# Substitutions in a minibinder against the cation-independent mannose-6-phosphate receptor

The target was an MRH domain of the human cation-independent mannose-6-phosphate receptor.

Target sequence: ELCSYTWEAVDTKNNVLYKINICGSVDIVQCGPSSAVCMHDLKTRTYHSVGDSVLRSATRSLLEFNTTVSCDQQGTNHRVQSSIAFLCGKTLGTPEFVTATECVHYFEWRTTAACKK

Starting binder sequence: MSEEFKKFIRKNQLKAVAILVLEFGVDFSEYLDEEELNLNNVITLKKVIKVLEKFYEKHPEEFEEFLKLVYQ

This is the structural model for those sequences.
């Protein structure tokens, strides 16, 4: 089940590893005590929470995780966030990295858990 | 809802929301009006409890299944 594991997604282009727990927090001390999406930048060997265990929104098949980290885009106040879109699939699947801006990290997760009954 | 239940949801808030959205197709934007949804720009415990109250009112059998899942 989706809540039973900490999941992994990879941005191979930028050499970044993400650990994801949509039901709680990832047990990685460097991302803090309440991180749902923990970024491990393999080039700089640093860790950052890019999604705390606090949701910005929860709509049909979309979870958006917020943080308290400011992201300065063109003089507007933004926060670093992660967005996971859930799509109906034939297996439990794994989250896949799609893209990231300076502020938002986007994932898709094709999974049987997202199928309407 | 009891204070014991609200305390449990506070400690398991992300799990509760994930179950509501993924298992039961709940969309918080359909359960809260626009002022409530945008208050504080995050999903707070109060919003989750309000959604759960409405979910229980509209779908009592599914609420019972939700309880079984969230307490696992």
């Amino acid at each position: 089940e989706l809540c039973s594991y900490t999941w992994e997604a990879v941005d191979t282009k930028n050499n970044v590893l993400y650990k994801i727990n949509i039901c709680g927090s990832v047990d990685i001390v460097q991302c803090g005590p309440s991180s749902a999406v923990c970024m491990h930048d393999l080039k700089t060997r640093t860790y950052h929470s890019v999604g705390d265990s606090v949701l910005r929104s929860a709509t049909r098949s979309l979870l958006e995780f917020n943080t308290t980290v400011s992201c300065d885009q063109q003089g507007t106040n933004h926060r670093v966030q992660s967005s996971i879109a859930f799509l109906c699939g034939k297996t439990l699947g794994t989250p896949e990295f799609v893209t990231a801006t300076e502020c938002v990290h986007y994932f898709e997760w094709r999974t049987t858990a997202a199928c309407k009954k | 809802m009891s204070e014991e239940f609200k305390k449990f949801i506070r400690k398991n808030q992300l799990k509760a929301v994930a179950i509501l959205v993924l298992e039961f197709g709940v969309d918080f934007s359909e359960y809260l009006d626009e002022e409530e949804l945008n208050l504080n720009n995050v999903i707070t415990l109060k919003k989750v409890i309000k959604v759960l109250e409405k979910f229980y009112e509209k779908h009592p059998e599914e609420f019972e299944e939700f309880l079984k899942l969230v307490y696992q």

All structures and outcomes described here were computed, and remain predictions that no measurement has confirmed.

## 1. F28Y

The substitution F28Y, in a binder loop, was predicted to weaken binding relative to the starting design and was discarded. Phe28 had rested against target Ala58 and shared a backbone hydrogen bond with it, whereas Tyr28 hardly reached it. Binder Ile43 also lost contact with Ala58. The added hydroxyl may have been hard to accommodate beside this target strand.

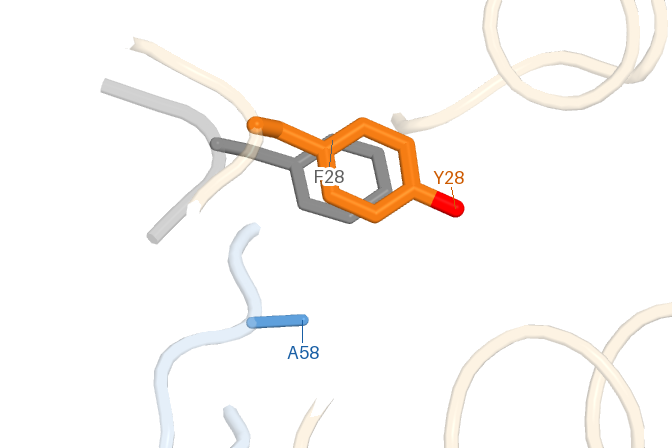
F28Y beside target Ala58, with the old side chain in gray, the new one in orange and the target in blue. In every panel, a dashed line is a polar contact in that particular model; the text follows the consensus of the predictions, so the two can differ.

## 2. V42D

With V42D, also in a binder loop, the design was predicted to bind more tightly and became the running best. Asp42 preserved valine's packing against target Val54 and added a hydrogen bond to target Asn66, while binder Ile43 gained contact with target Arg56. A polar side chain able to reach Val54 probably suited this partly polar surface better than a purely hydrophobic one.

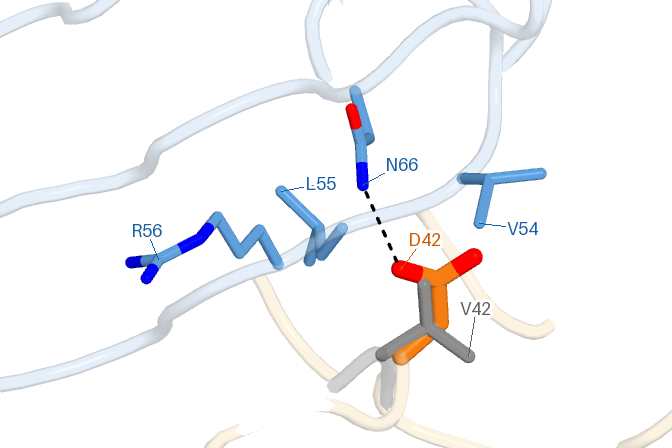
V42D with target Val54, Leu55, Arg56 and Asn66.

## 3. Q13K and N41S

Combining Q13K and N41S left predicted binding about the same, and neither was retained. Position 13, in the binder's first helix, had no stable target contact as glutamine or lysine. In the loop, Asn41 had only grazed target Arg56, and Ser41 formed a backbone hydrogen bond to it without evident benefit.

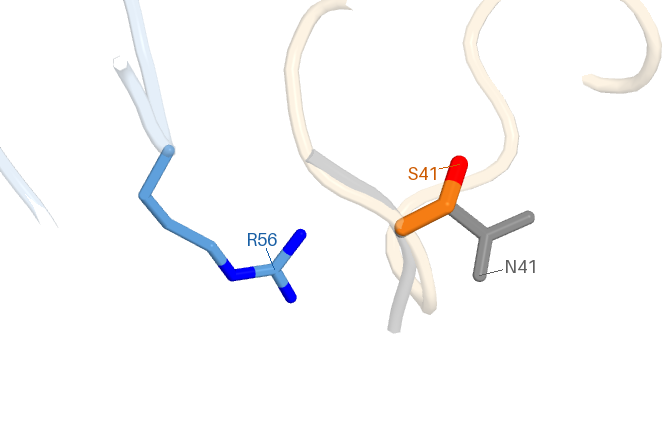
N41S beside target Arg56.

## 4. E36D

The E36D variant was predicted to bind about as tightly as the running best and was set aside. Neither residue at this binder loop position engaged the target consistently, so shortening the side chain while keeping its charge presumably mattered little.

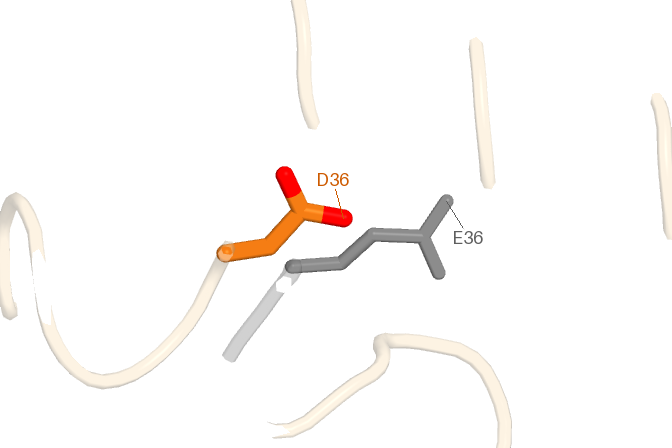
E36D, with no target residue near enough to be drawn.

## 5. K15L and D27W

Together, K15L and D27W gave a variant predicted to bind far more weakly, and both were dropped. Lys15, in the first helix, had lain against target Cys23 and shared a backbone hydrogen bond with it. Loop residue Asp27 had contacted target Thr59 and Arg60, hydrogen-bonding to the latter's backbone. The variant could not be placed reliably on the target. Replacing a small hydrogen-bond acceptor with a bulky indole was a plausible cause, but the effects of the two substitutions could not be separated.

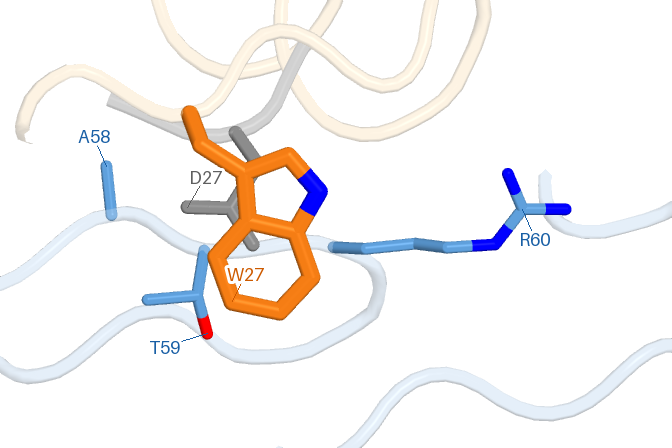
D27W with target Ala58, Thr59 and Arg60.

## 6. A18I

A18I, in the first helix, was predicted to tighten binding and joined V42D in the running best. Ala18 had scarcely reached target Ile22 and Cys23, whereas Ile18 packed against both and against target Leu63. The larger side chain probably filled a hydrophobic space. The improvement came even though binder Phe28 lost its packing and hydrogen bond with target Ala58, suggesting that those contacts were dispensable here.

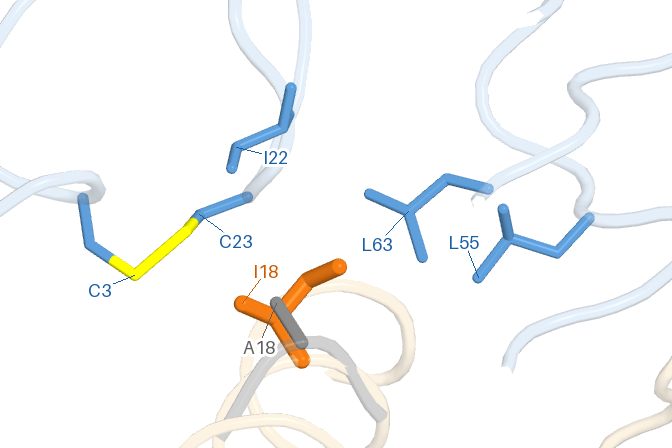
A18I among target Cys3, Ile22, Cys23, Leu55 and Leu63.

## 7. D42P

The loop variant D42P was predicted to bind far more weakly, so Asp42 stayed. Pro42 still touched target Val54 but made no hydrogen bond to Asn66, and binder Lys15 lost its packing on target Cys23. Proline has no polar side-chain group and restricts the backbone, which may have strained the loop beside binder Ile43, whose backbone paired with that of target Leu55.

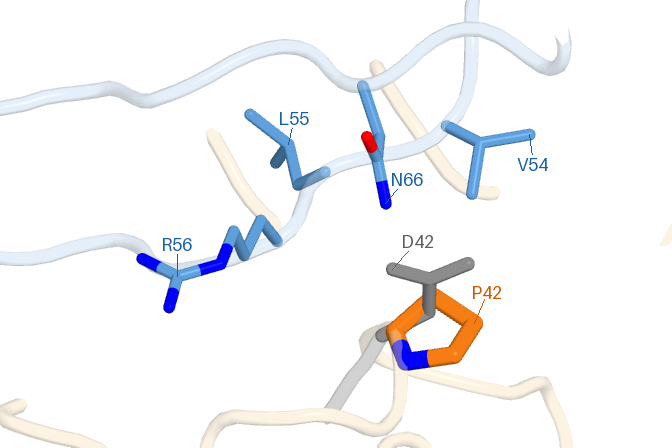
D42P with target Val54, Leu55, Arg56 and Asn66.

## 8. E23Q

E23Q, in the first helix, probably weakened predicted binding and was not adopted. Both glutamate and glutamine made only marginal contact with target Lys117. Removing a negative charge near that lysine could have cost some attraction, although the contacts gave no clear explanation.

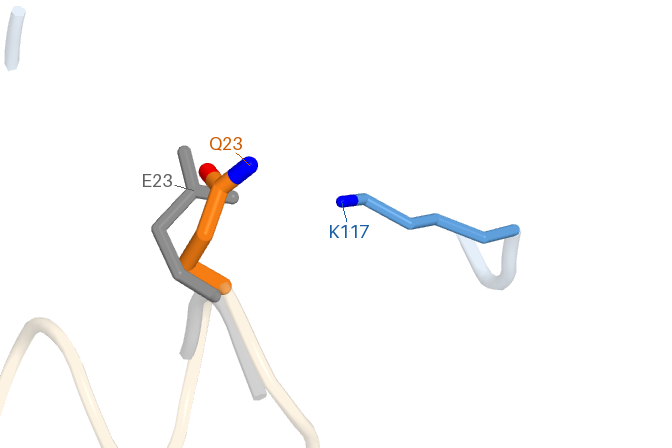
E23Q beside target Lys117.

## 9. L22I

After L22I, in the same helix, predicted binding was essentially unchanged, and Leu22 was kept. Both isomers lay against target Arg60 and made a backbone hydrogen bond to it, so the position of the side-chain branch appeared unimportant.

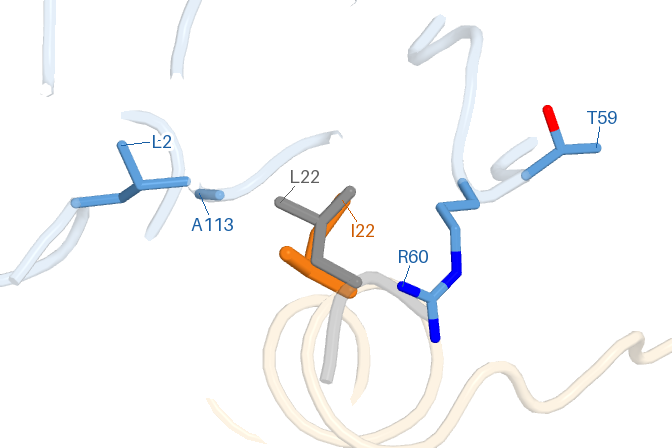
L22I with target Leu2, Thr59, Arg60 and Ala113.

## 10. N41Q and D42S

The variant carrying the adjacent loop substitutions N41Q and D42S was predicted to bind more weakly and was rejected. Gln41, like asparagine, only brushed target Arg56. Ser42 lost aspartate's packing on target Val54 and its hydrogen bond to Asn66, while binder Lys15 lost its contacts with target Cys23. Serine may have been too short for this site, although a contribution from Gln41 could not be excluded.

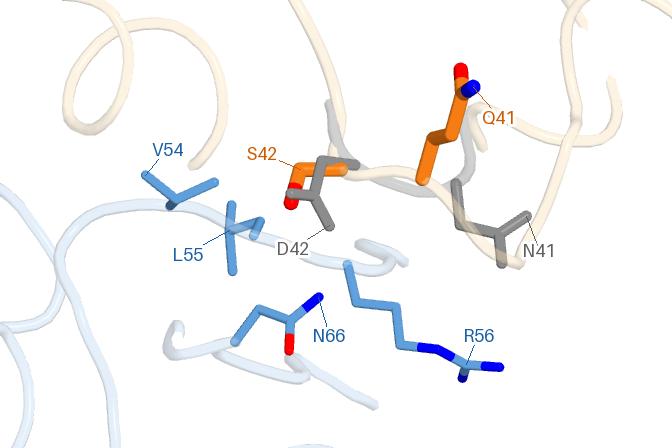
D42S and N41Q with target Val54, Leu55, Arg56 and Asn66.

## 11. D42H and E57K

Pairing D42H with E57K made no appreciable difference to predicted binding, and the running best stood. His42 kept the packing on target Val54 without the hydrogen bond to Asn66. Binder position 57, in the second helix, had no lasting target contact before or after. Elsewhere, binder Phe28 regained its contacts with target Ala58 as binder Leu22 lost those with target Arg60. The Asn66 bond thus seemed replaceable, at least when a polar residue still covered Val54.

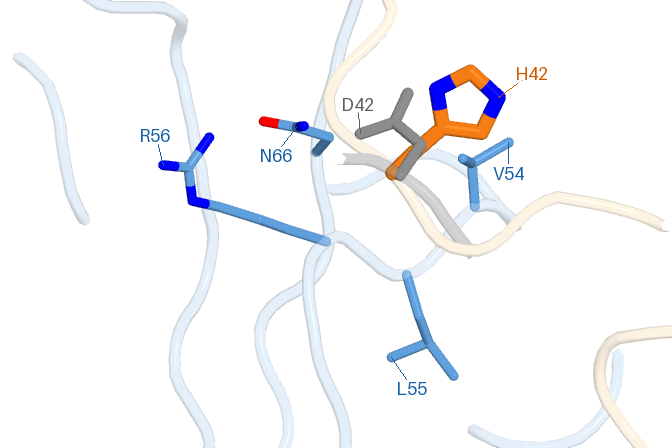
D42H with target Val54, Leu55, Arg56 and Asn66.

## 12. L14Y

With L14Y in the first helix, the binder was predicted to bind far more weakly, and the substitution was discarded. Leu14 had nestled among target Ile22, Cys23, Gly24, Ser53, Leu55 and Phe65. No dependable bound arrangement emerged with tyrosine, whose rigid ring and hydroxyl were probably too bulky for this largely hydrophobic pocket.

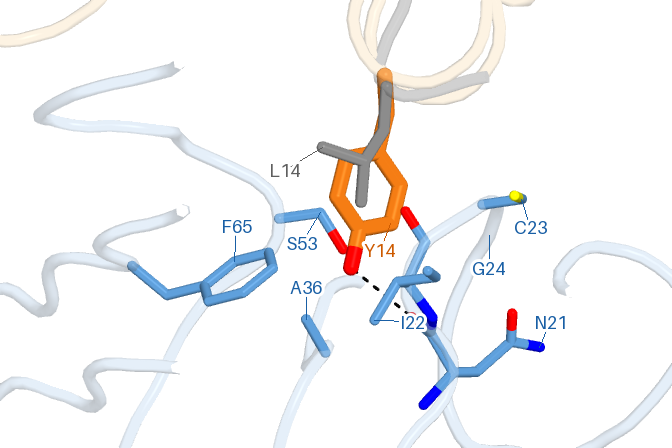
L14Y among target Asn21, Ile22, Cys23, Gly24, Ala36, Ser53 and Phe65.

## 13. L22Q

L22Q led to weaker predicted binding and was not carried forward. Gln22 maintained the helix's backbone hydrogen bond to target Arg60 but lost leucine's packing against it. Binder Lys15 also disengaged from target Cys23, and binder Ile18 from target Ile22. Since isoleucine had been tolerated, binder position 22 appeared to favor a hydrophobic side chain, perhaps to cover the aliphatic stem of the arginine.

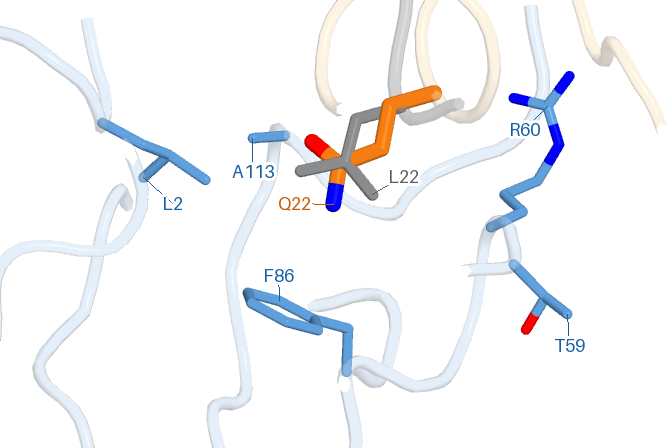
L22Q with target Leu2, Thr59, Arg60, Phe86 and Ala113.

## 14. K15R and N41E

The variant combining K15R in the first helix with N41E in the loop was predicted to bind more tightly and became the running best. Arg15 retained the backbone hydrogen bond with target Cys23 but lost lysine's packing there. Glu41, like asparagine, made only slight contact with target Arg56, and binder Asp42 gained packing against target Asn66. Attraction between Glu41 and Arg56 may have helped, but the contacts explained little and neither substitution could be credited alone.

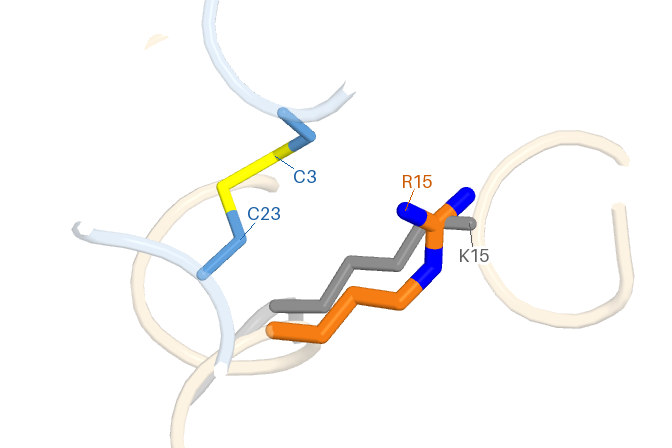
K15R beside target Cys3 and Cys23.

## 15. L14W and E23Q

Introducing L14W and E23Q into the first helix was predicted to weaken binding greatly, and neither was kept. Leu14 had occupied its pocket, while Glu23 in the running best had formed a salt bridge and a backbone hydrogen bond with target Lys117, despite lying near the like charge of target Glu1. The variant's position on the target was too uncertain to assign contacts. Given the result with tyrosine, crowding by tryptophan seemed likely, possibly compounded by the lost charge.

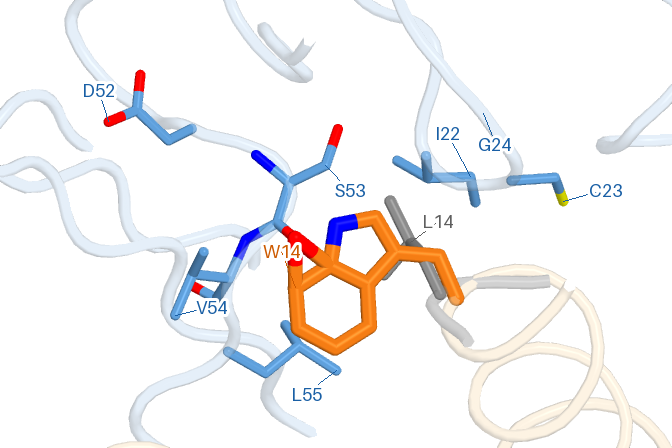
L14W among target Ile22, Cys23, Gly24, Asp52, Ser53, Val54 and Leu55.

## 16. I18V and I43Y

With I18V in the first helix and I43Y in the loop, the design was predicted to bind more weakly, leaving the running best in place. Val18 still met target Ile22 and Cys23 but no longer reached Leu63. Tyr43 kept the backbone hydrogen bond with target Leu55 and the contact with Ser57, but traded packing on Leu55 for Arg56 and Ala58, and hydrogen-bonded to the Ala58 backbone. Lost hydrophobic packing at either position may have outweighed these additions.

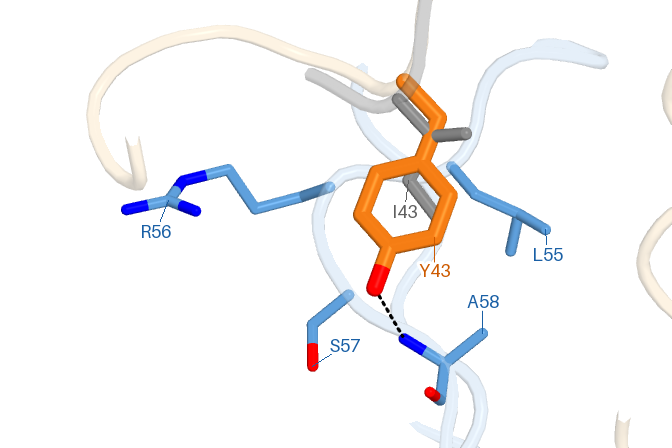
I43Y with target Leu55, Arg56, Ser57 and Ala58.

## The resulting design and the target's preferences

The best design overall carried K15R, A18I, N41E and V42D. It was predicted to bind far more tightly than the starting design, with moderate confidence in the modelled interface.

Final binder sequence: MSEEFKKFIRKNQLRAVIILVLEFGVDFSEYLDEEELNLNEDITLKKVIKVLEKFYEKHPEEFEEFLKLVYQ

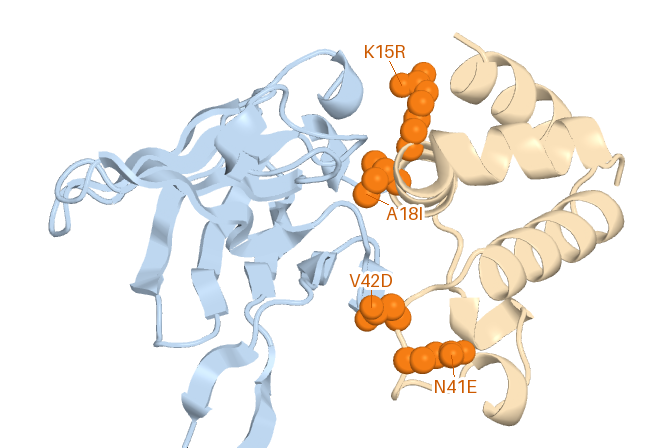
The final complex, with the target in pale blue, the binder in pale orange and the side chains that differ from the start as orange spheres.

The predictions favored an aliphatic face on the binder's first helix, with side chains sized to their sites. Leu14 occupied the pocket lined by target Ile22, Leu55 and Phe65, and Ile18 was long enough to reach target Leu63. Binder Val17 and Val21, never varied, covered target Leu55, Ala58 and Thr59, while leucine or isoleucine at position 22 suited target Arg60. Glutamate at position 23, near target Lys117, was probably preferable to glutamine.

Backbone hydrogen bonds tied binder position 15 to target Cys23 and binder Ile43 to target Leu55. At position 42, the predictions favored a polar residue that still packed on target Val54, such as aspartate, which also bonded to Asn66. Binder Arg15 and Glu41 were favored as a pair.

The predictions argued against large aromatic residues at binder position 14, glutamine at 22, tyrosine at 28 and proline at 42, and against the combinations K15L with D27W, N41Q with D42S, and I18V with I43Y.